The target is a bacterial low molecular weight protein arginine phosphatase, an enzyme of a family that removes phosphate from arginine side chains. The binder is a nanobody, a single antibody domain that recognizes its partner mainly through three loops, CDR1, CDR2 and CDR3. Both chains are numbered sequentially from their first residue.

Target sequence: MKKYLFVCTGNTCRSPMAEAILKKILKSDEVRSAGLNAFPGIPTSHKTVEVLKEIEIEFEGRSQRLNDELVEWADLIICMENWQKEEAMSRFTNSNEKILTIGEWCGKKYLEIGDPVGEDIEGYRIVRDKLLDAIKLGIAQLNF

Starting nanobody: EVQLVESGGGLVQAGGSLRLSCVASGIISDNYILAWYRQPPGNERDWVATIEGGVTHYADSVKGRFTVSRDNAKNTLYLQMNSLEPEDTATYYCWDFYNQIWGQGTLVTVSS

Folding the sequences together gives this model.
Amino acid sequence: MKKYLFVCTGNTCRSPMAEAILKKILKSDEVRSAGLNAFPGIPTSHKTVEVLKEIEIEFEGRSQRLNDELVEWADLIICMENWQKEEAMSRFTNSNEKILTIGEWCGKKYLEIGDPVGEDIEGYRIVRDKLLDAIKLGIAQLNF
Amino acid sequence: EVQLVESGGGLVQAGGSLRLSCVASGIISDNYILAWYRQPPGNERDWVATIEGGVTHYADSVKGRFTVSRDNAKNTLYLQMNSLEPEDTATYYCWDFYNQIWGQGTLVTVSS
Repeated sequence: MKKYLFVCTGNTCRSPMAEAILKKILKSDEVRSAGLNAFPGIPTSHKTVEVLKEIEIEFEGRSQRLNDELVEWADLIICMENWQKEEAMSRFTNSNEKILTIGEWCGKKYLEIGDPVGEDIEGYRIVRDKLLDAIKLGIAQLNF
Repeated sequence: EVQLVESGGGLVQAGGSLRLSCVASGIISDNYILAWYRQPPGNERDWVATIEGGVTHYADSVKGRFTVSRDNAKNTLYLQMNSLEPEDTATYYCWDFYNQIWGQGTLVTVSS
């Protein structure tokens, strides 16, 4: 089973949501998430947990910082935005070939998933639906 | 630009209580994730508590002793610390996930 690592900034909203969705679809524990500037130990945003529960996904996670161990563990590192990809490539120069954006992974090259922090629950639902669509496409790309 | 200023630290005997404040220079929305961290002498910053809207979470080491709260009218985050122990000695920082900023910290010293 391929090892997936989703990356955003803080690892409380977008990347845990992507982790939860892909874990559900693949029925696999080989999915993790991290943040470029995450401070460890913060629980996943309650809005993220809520919007996942709306689609029958239970999730509990805590923030962690992107580090050498996670980068080595992953087969594929999927960033939410292009600047995050570039920052990750800058920090982990020996792993550039496995670092891509969610848009590149799903076949919508310029797609980025914006940060819902500061928005209400509807903003989180929009991010969830975008991630769900992108992840389904990304899995389909791998089958071809 | 938002700035965060912590206050309320000081010297307290074990078993005592302190209330820390974190005042923001700008508006703090209920949609923001706000946190307390602490840095014991010679160590890295450790997460203490998080508040998002009315939902709170705590590190295991402080559950039942510490309470995080907010007053949106005053743009202030609070940490009520009860039953303090010497291992609670640290510089306490507030963190704003939305603005990605730290305060300057307030020192808490718990004597035995």

The site on the enzyme is built mostly from loops. One, near the start of the chain, carries Thr9, Gly10, Thr12 and Cys13. A second runs from Asn37 to Ser45 and offers a greasy patch, with Phe39, Pro40, Ile42 and Pro43, before leading into a helix with His46 and Lys47. A third, Val117 to Asp120, ends in acidic residues. In the starting nanobody, framework residues Tyr37, Trp47 and Trp102, with Trp95 of CDR3, covered the greasy patch. Asn31 and Tyr32 of CDR1 met the third loop, Glu52, Val55 and His57 of CDR2 met the stretch from Pro43 to His46, and Phe97 and Tyr98 of CDR3 sat between the loops. The structures here are models, and every gain or loss in binding was likewise computed, never measured.

The first candidate combined three mutations, Asn31 to Phe, Phe97 to Arg and Tyr98 to Ile, and it was disfavored by the calculation. In the starting nanobody, then the current lead, Asn31 hydrogen-bonded to the target's Lys47 and to the backbone of Gly118, Phe97 lay against Thr12 and Ile42, and Tyr98 covered Val117 and Gly118. The new side chains could not be placed reliably. Phenylalanine cannot replace the hydrogen bonds of Asn31, which may have contributed, but the three effects cannot be separated. The lead was unchanged.

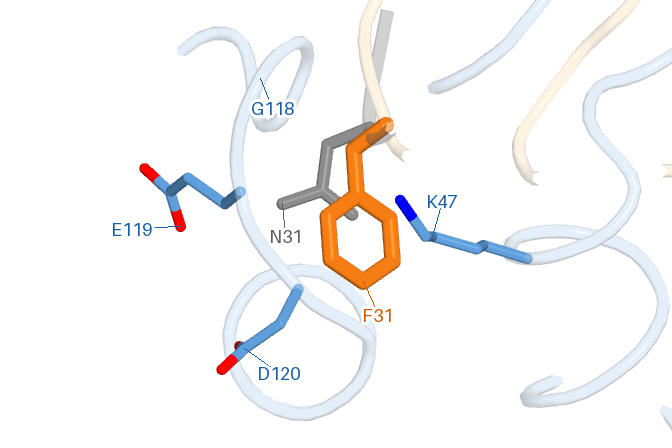
Asn31 to Phe near target residues Lys47, Gly118, Glu119 and Asp120, with the old side chain gray, the new one orange and the target blue, the variant being superimposed on the earlier pose. The close-ups each come from a single predicted structure, whose polar contacts are dashed; the discussion ignores those that don't recur across predictions.

The next candidate changed CDR2 alone, with Glu52 to Trp, Val55 to Ala and His57 to Thr, and its computed binding went down sharply. Glu52 had hydrogen-bonded to Ser45 and to the backbone of His46, Val55 had rested on His46, and His57 had covered Pro43. The model gave no dependable position for the replacements. Tryptophan brings bulk but no negative charge to a spot beside Lys47, a plausible part of the loss, though the mutations were not tested apart.

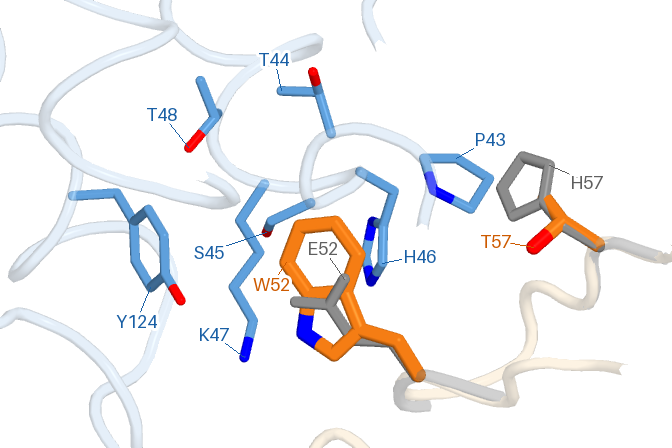
Glu52 to Trp and His57 to Thr, superimposed on the earlier pose, near target residues Pro43, Ser45, His46 and Lys47.

Asn31 to Pro, His57 to Thr and Tyr98 to Ile came next, and this candidate fell far behind in the prediction. Proline has no side-chain group able to hydrogen-bond to Lys47, while isoleucine offers less surface than tyrosine for Val117 and Gly118. Either could have hurt, but the interface was not modelled clearly enough to say which. The starting nanobody remained the lead.

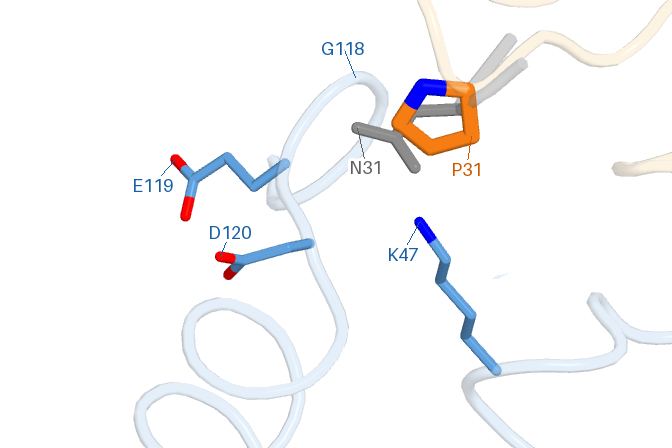
Asn31 to Pro near target residues Lys47, Gly118, Glu119 and Asp120.

A candidate with Glu52 to Thr, His57 to Asp and Tyr98 to Asp was also strongly disfavored by the calculation. Threonine is polar but short and uncharged, so it could not restore the negative charge of Glu52 near Lys47. Aspartate at 98, meanwhile, faced a loop that already holds acidic residues. Those are possible reasons only, since the model left the new contacts unresolved and the three changes came together.

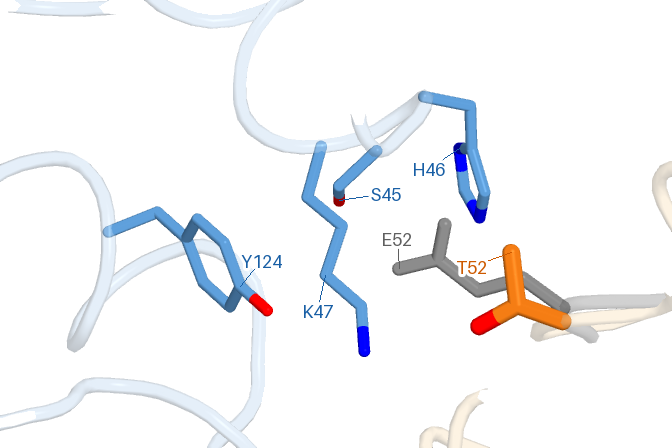
Glu52 to Thr, superimposed on the earlier pose, near target residues Ser45, His46, Lys47 and Tyr124.

Glu52 to Leu tested that CDR2 position by itself, and predicted affinity decreased greatly. Leucine is similar in size to glutamate but has neither its charge nor its ability to hydrogen-bond to Ser45 and the His46 backbone. The likeliest inference is that a greasy side chain is a poor substitute in this polar corner. No reliable placement was obtained for the leucine, and the lead stood.

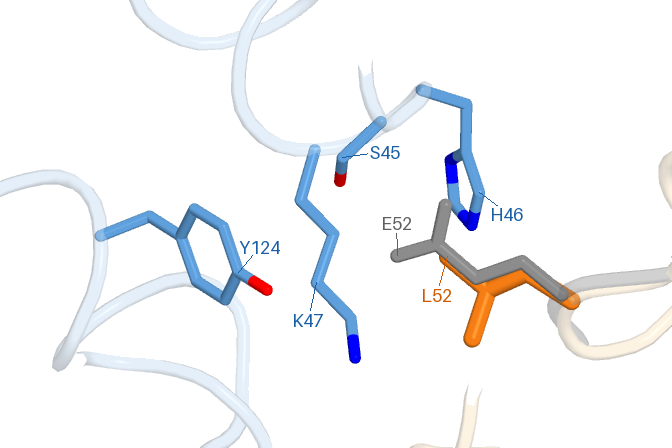
Glu52 to Leu, superimposed on the earlier pose, near target residues Ser45, His46, Lys47 and Tyr124.

Phe97 to Glu, a single mutation in CDR3, came out far ahead in the prediction and became the current lead. Phenylalanine had lain against Thr12 and Ile42; glutamate hydrogen-bonded to Thr12 instead. Nearby, Ala35 now touched Ile42, Tyr37 gained a hydrogen bond to the backbone of Pro40, and Gln100 gained one to Asn37. A charged, polar side chain probably suits Thr12 better than an aromatic ring does.

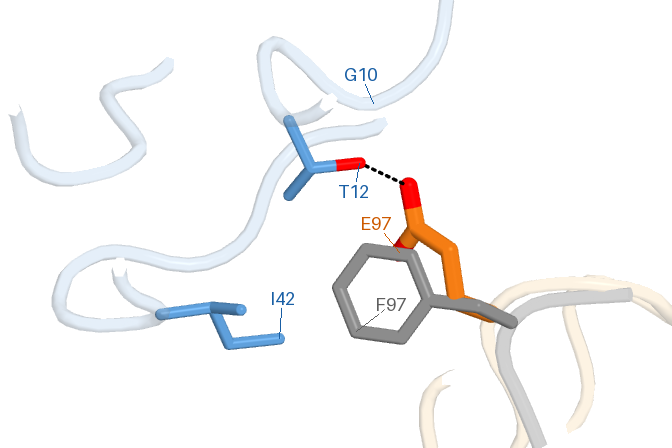
Phe97 to Glu near target residues Gly10, Thr12 and Ile42.

From this new lead, Ala35 to Met, Glu52 to His and Glu97 to Ser were made together, and computed binding went down by a wide margin. The mutations replaced a small residue beside Ile42 with a longer one and removed two negative charges, one near Lys47 and one at Thr12. The lost charges may have mattered most, but this combination cannot show it, and the model did not settle on a trustworthy arrangement. Glu97 was kept.

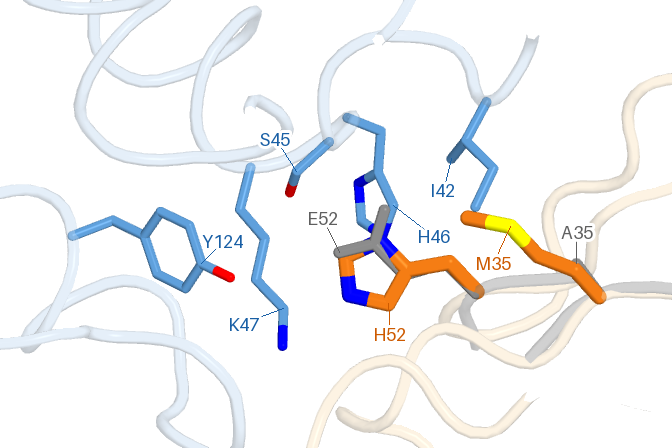
Ala35 to Met and Glu52 to His, superimposed on the earlier pose, near target residues Ile42, Ser45, His46 and Lys47.

Gln100 to Tyr, in CDR3, was disfavored by the calculation. Glutamine had hydrogen-bonded to Asn37 and rested against it. Tyrosine turned to the neighboring loop, touching Thr9 and Gly10 and hydrogen-bonding to the Gly10 backbone. The new contacts apparently did not repay the loss of Asn37, so glutamine stayed.

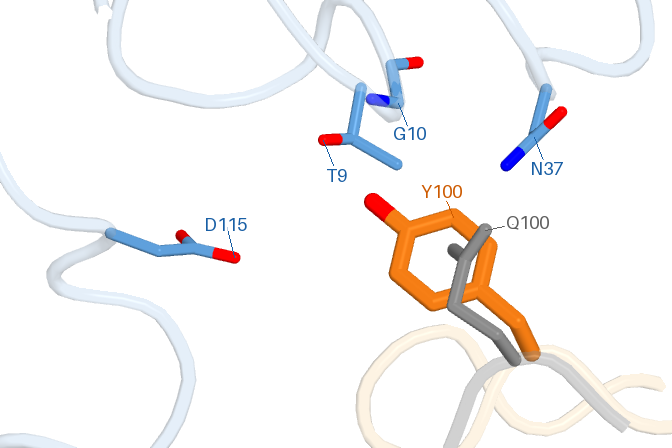
Gln100 to Tyr near target residues Thr9, Gly10, Asn37 and Asp115.

Glu52 to Gln was the gentlest change yet at that position, but it still fell far behind in the prediction. Glutamine matches glutamate closely in size and can hydrogen-bond, so the main thing removed was the negative charge. That points to charge, with Lys47 close by, as something this position needs. The glutamine itself was not placed with certainty, and the lead kept Glu52.

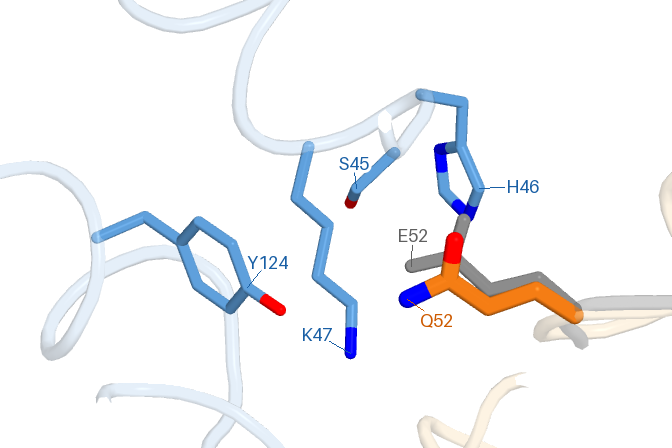
Glu52 to Gln, superimposed on the earlier pose, near target residues Ser45, His46, Lys47 and Tyr124.

With Asn31 to Leu, predicted affinity decreased greatly. Leucine still lay against Gly118 and Glu119, as asparagine had, but the hydrogen bonds to Lys47 and to the Gly118 backbone were gone. Glu52 formed a salt bridge with Lys47 in this model, yet that did not rescue the candidate. Polarity at position 31 therefore seems to count for more than greasy contact. The lead was retained.

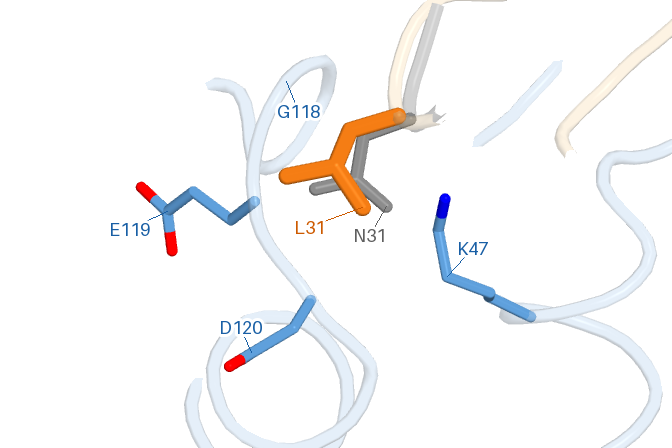
Asn31 to Leu near target residues Lys47, Gly118, Glu119 and Asp120.

Val55 to Phe, in CDR2, left computed binding about the same, and the current lead kept its valine. Both side chains rested on the target's His46. The extra aromatic surface seems to have found little additional use there.

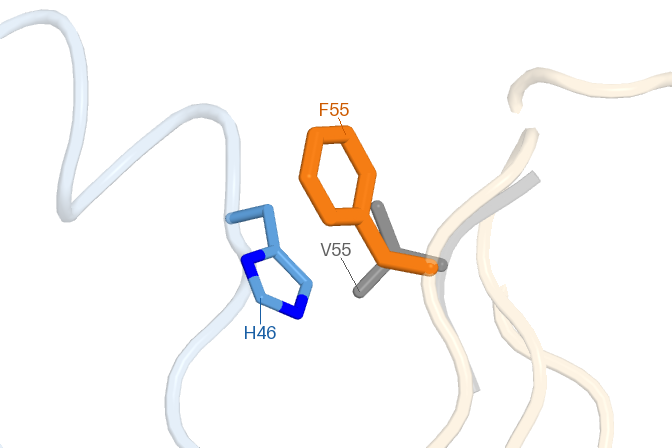
Val55 to Phe near target residue His46.

Tyr32 to Arg, Glu52 to Ser and Glu97 to Pro formed a candidate that was strongly disfavored by the calculation. Tyr32 had contacted Gly118, while the two glutamates had held Ser45, the His46 backbone and Thr12. Serine and proline both lack a negative charge, which may explain part of the fall. The contribution of arginine at 32 remains unknown, because no dependable interface emerged and it was never tested alone.

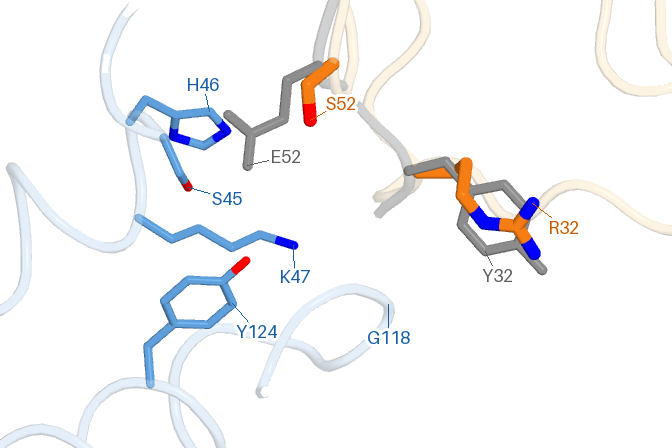
Tyr32 to Arg and Glu52 to Ser, superimposed on the earlier pose, near target residues Ser45, His46, Lys47 and Gly118.

Gln100 to Glu came out far behind in the prediction, although glutamate kept both the hydrogen bond to Asn37 and the contact with it. The local contacts do not explain the result. The nanobody did shift on the target, and Tyr98 lost its contact with Gly118; the added negative charge may have been unwelcome. Gln100 remained in the lead.

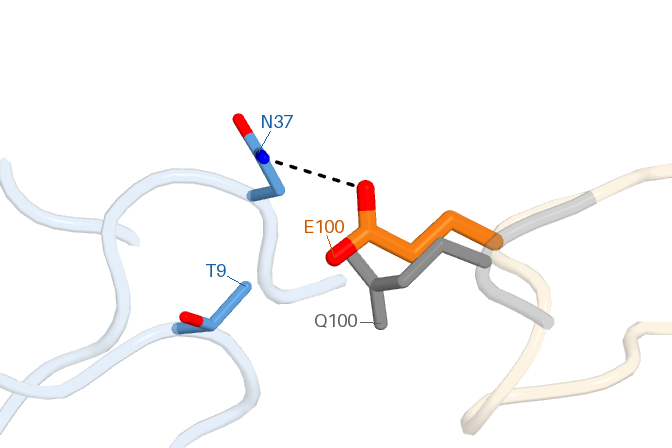
Gln100 to Glu near target residues Thr9 and Asn37.

The candidate carrying Asn31 to Lys, Glu52 to His and Gln100 to Thr was strongly disfavored too. It was modelled in a different pose, with Lys31 only grazing Glu119, His52 against Gly114 and Thr100 without a lasting partner on the target. Replacing asparagine and glutamate with lysine and histidine removed negative charge and added positive charge near Lys47, a possible cause of the move. No single mutation can be blamed.

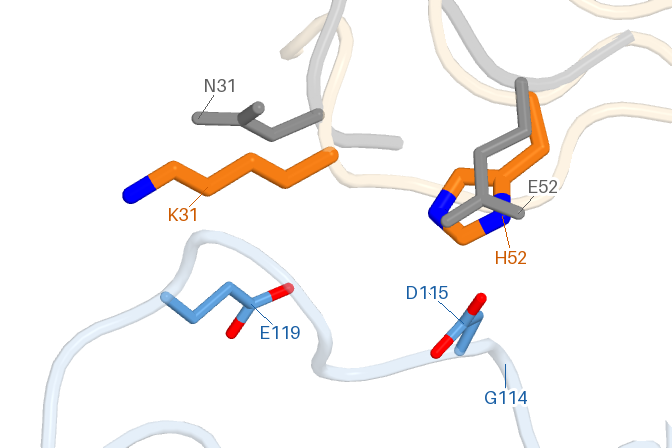
Asn31 to Lys and Glu52 to His near target residues Gly114, Asp115 and Glu119, with the old binder superimposed on the new pose.

Ile33 to Tyr, in CDR1, brought a large drop in computed binding. Isoleucine had made only light contact with Thr12, Cys13, Ile42 and Ser45. Tyrosine is much larger, so crowding is a reasonable inference, though its position was too uncertain to confirm it. Isoleucine was kept.

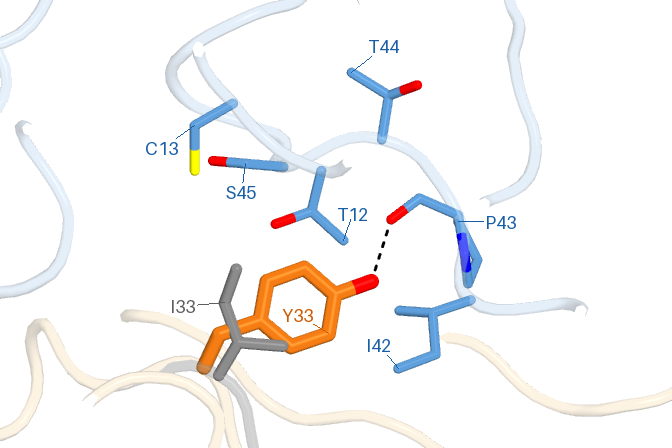
Ile33 to Tyr near target residues Thr12, Cys13, Ile42 and Ser45.

With Tyr98 to Lys, predicted affinity increased, and the mutation was carried forward alongside Glu97. Tyrosine had lain against Val117 and Gly118. Lysine kept the contact with Val117, gave up the one with Gly118 and gained a hydrogen bond to the Val117 backbone. A positive charge may also be welcome near this acidic loop.

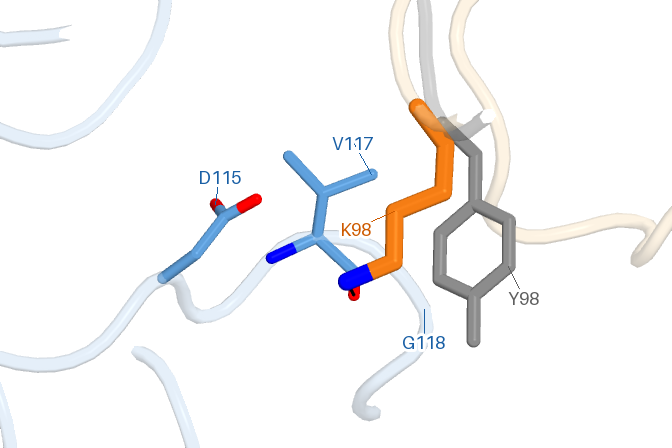
Tyr98 to Lys near target residues Asp115, Val117 and Gly118.

Glu97 to Tyr fell far behind in the prediction, even though tyrosine still hydrogen-bonded to Thr12 and reached Gly10 and Val117 as well. Ala35 lost its contact with Ile42, but the contacts do not clearly account for so large a fall. The loss of negative charge is one plausible reason. The current lead therefore kept Glu97 and Lys98.

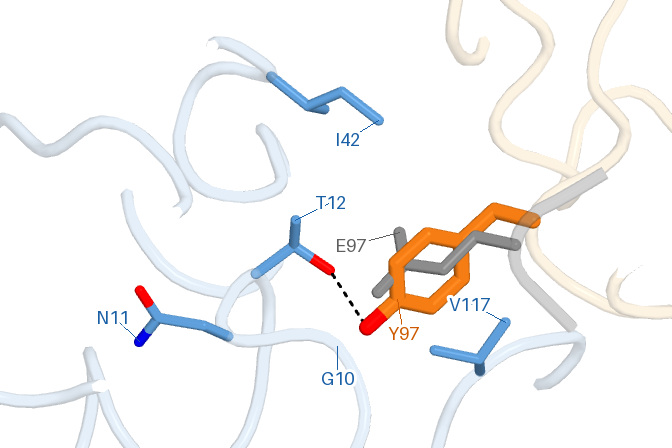
Glu97 to Tyr near target residues Gly10, Thr12, Ile42 and Val117.

Tyr32 to Asp, Lys98 to Arg and Gln100 to Arg were introduced together, and the candidate was favored by the calculation, replacing the lead. Asp32 only skimmed Gly118, and Arg98 kept the contact with Val117 without lysine's hydrogen bond to its backbone. Arg100 touched Thr9 and hydrogen-bonded to the backbone of Asn37, where glutamine had made contact alone. Glu97 also came to rest against Val117, while Asn31 lost its hydrogen bond to the Gly118 backbone and Ala35 its contact with Ile42. The new bond from Arg100 may have helped, but the gain belongs to the set.

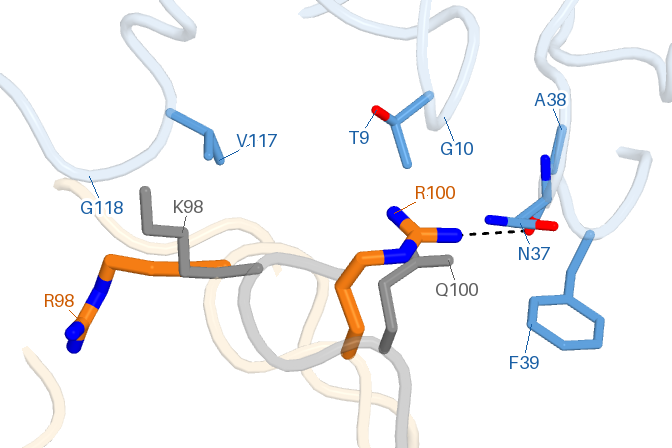
Lys98 to Arg and Gln100 to Arg near target residues Thr9, Asn37, Val117 and Gly118.

That last candidate was the best overall, and its computed binding was far above that of the starting nanobody. It differs from the start by Tyr32 to Asp, Phe97 to Glu, Tyr98 to Arg and Gln100 to Arg.

Final nanobody: EVQLVESGGGLVQAGGSLRLSCVASGIISDNDILAWYRQPPGNERDWVATIEGGVTHYADSVKGRFTVSRDNAKNTLYLQMNSLEPEDTATYYCWDERNRIWGQGTLVTVSS

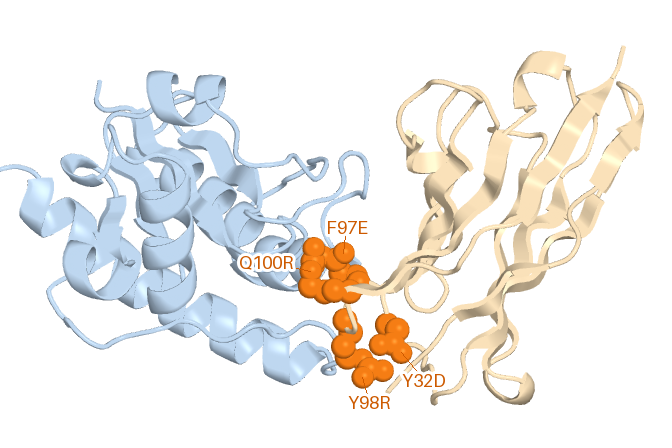
The whole final complex, with the target in pale blue, the nanobody in pale orange and the side chains that differ from the start shown as orange spheres.

Taken together, the predictions favor a binder that sets well-placed polar and charged side chains around a greasy center. Tyr37, Trp47, Trp95 and Trp102 supply that center against Phe39, Gly41, Ile42 and Pro43; they were never varied, so their importance is inferred from contacts alone. Position 52 wants glutamate, for Ser45 and His46 with Lys47 nearby: leucine and even glutamine lost heavily on their own. Position 31 favors asparagine, which hydrogen-bonds to Lys47, over greasy leucine. Position 97 also favors glutamate, at Thr12, over either aromatic residue tested alone.

At position 98, beside Val117, lysine improved on tyrosine; arginine appeared in the best design, but only with other changes. Position 100 may suit arginine, with the same caution, whereas tyrosine and especially glutamate were poorer than glutamine. Position 33 is better left as isoleucine than enlarged to tyrosine, and position 55 accepts valine or phenylalanine about equally. The separate roles of positions 32, 35 and 57 remain open. Above all, the predictions advise against removing the negative charge at 52 or 97, putting a greasy side chain at 31, or adding a negative charge at 100.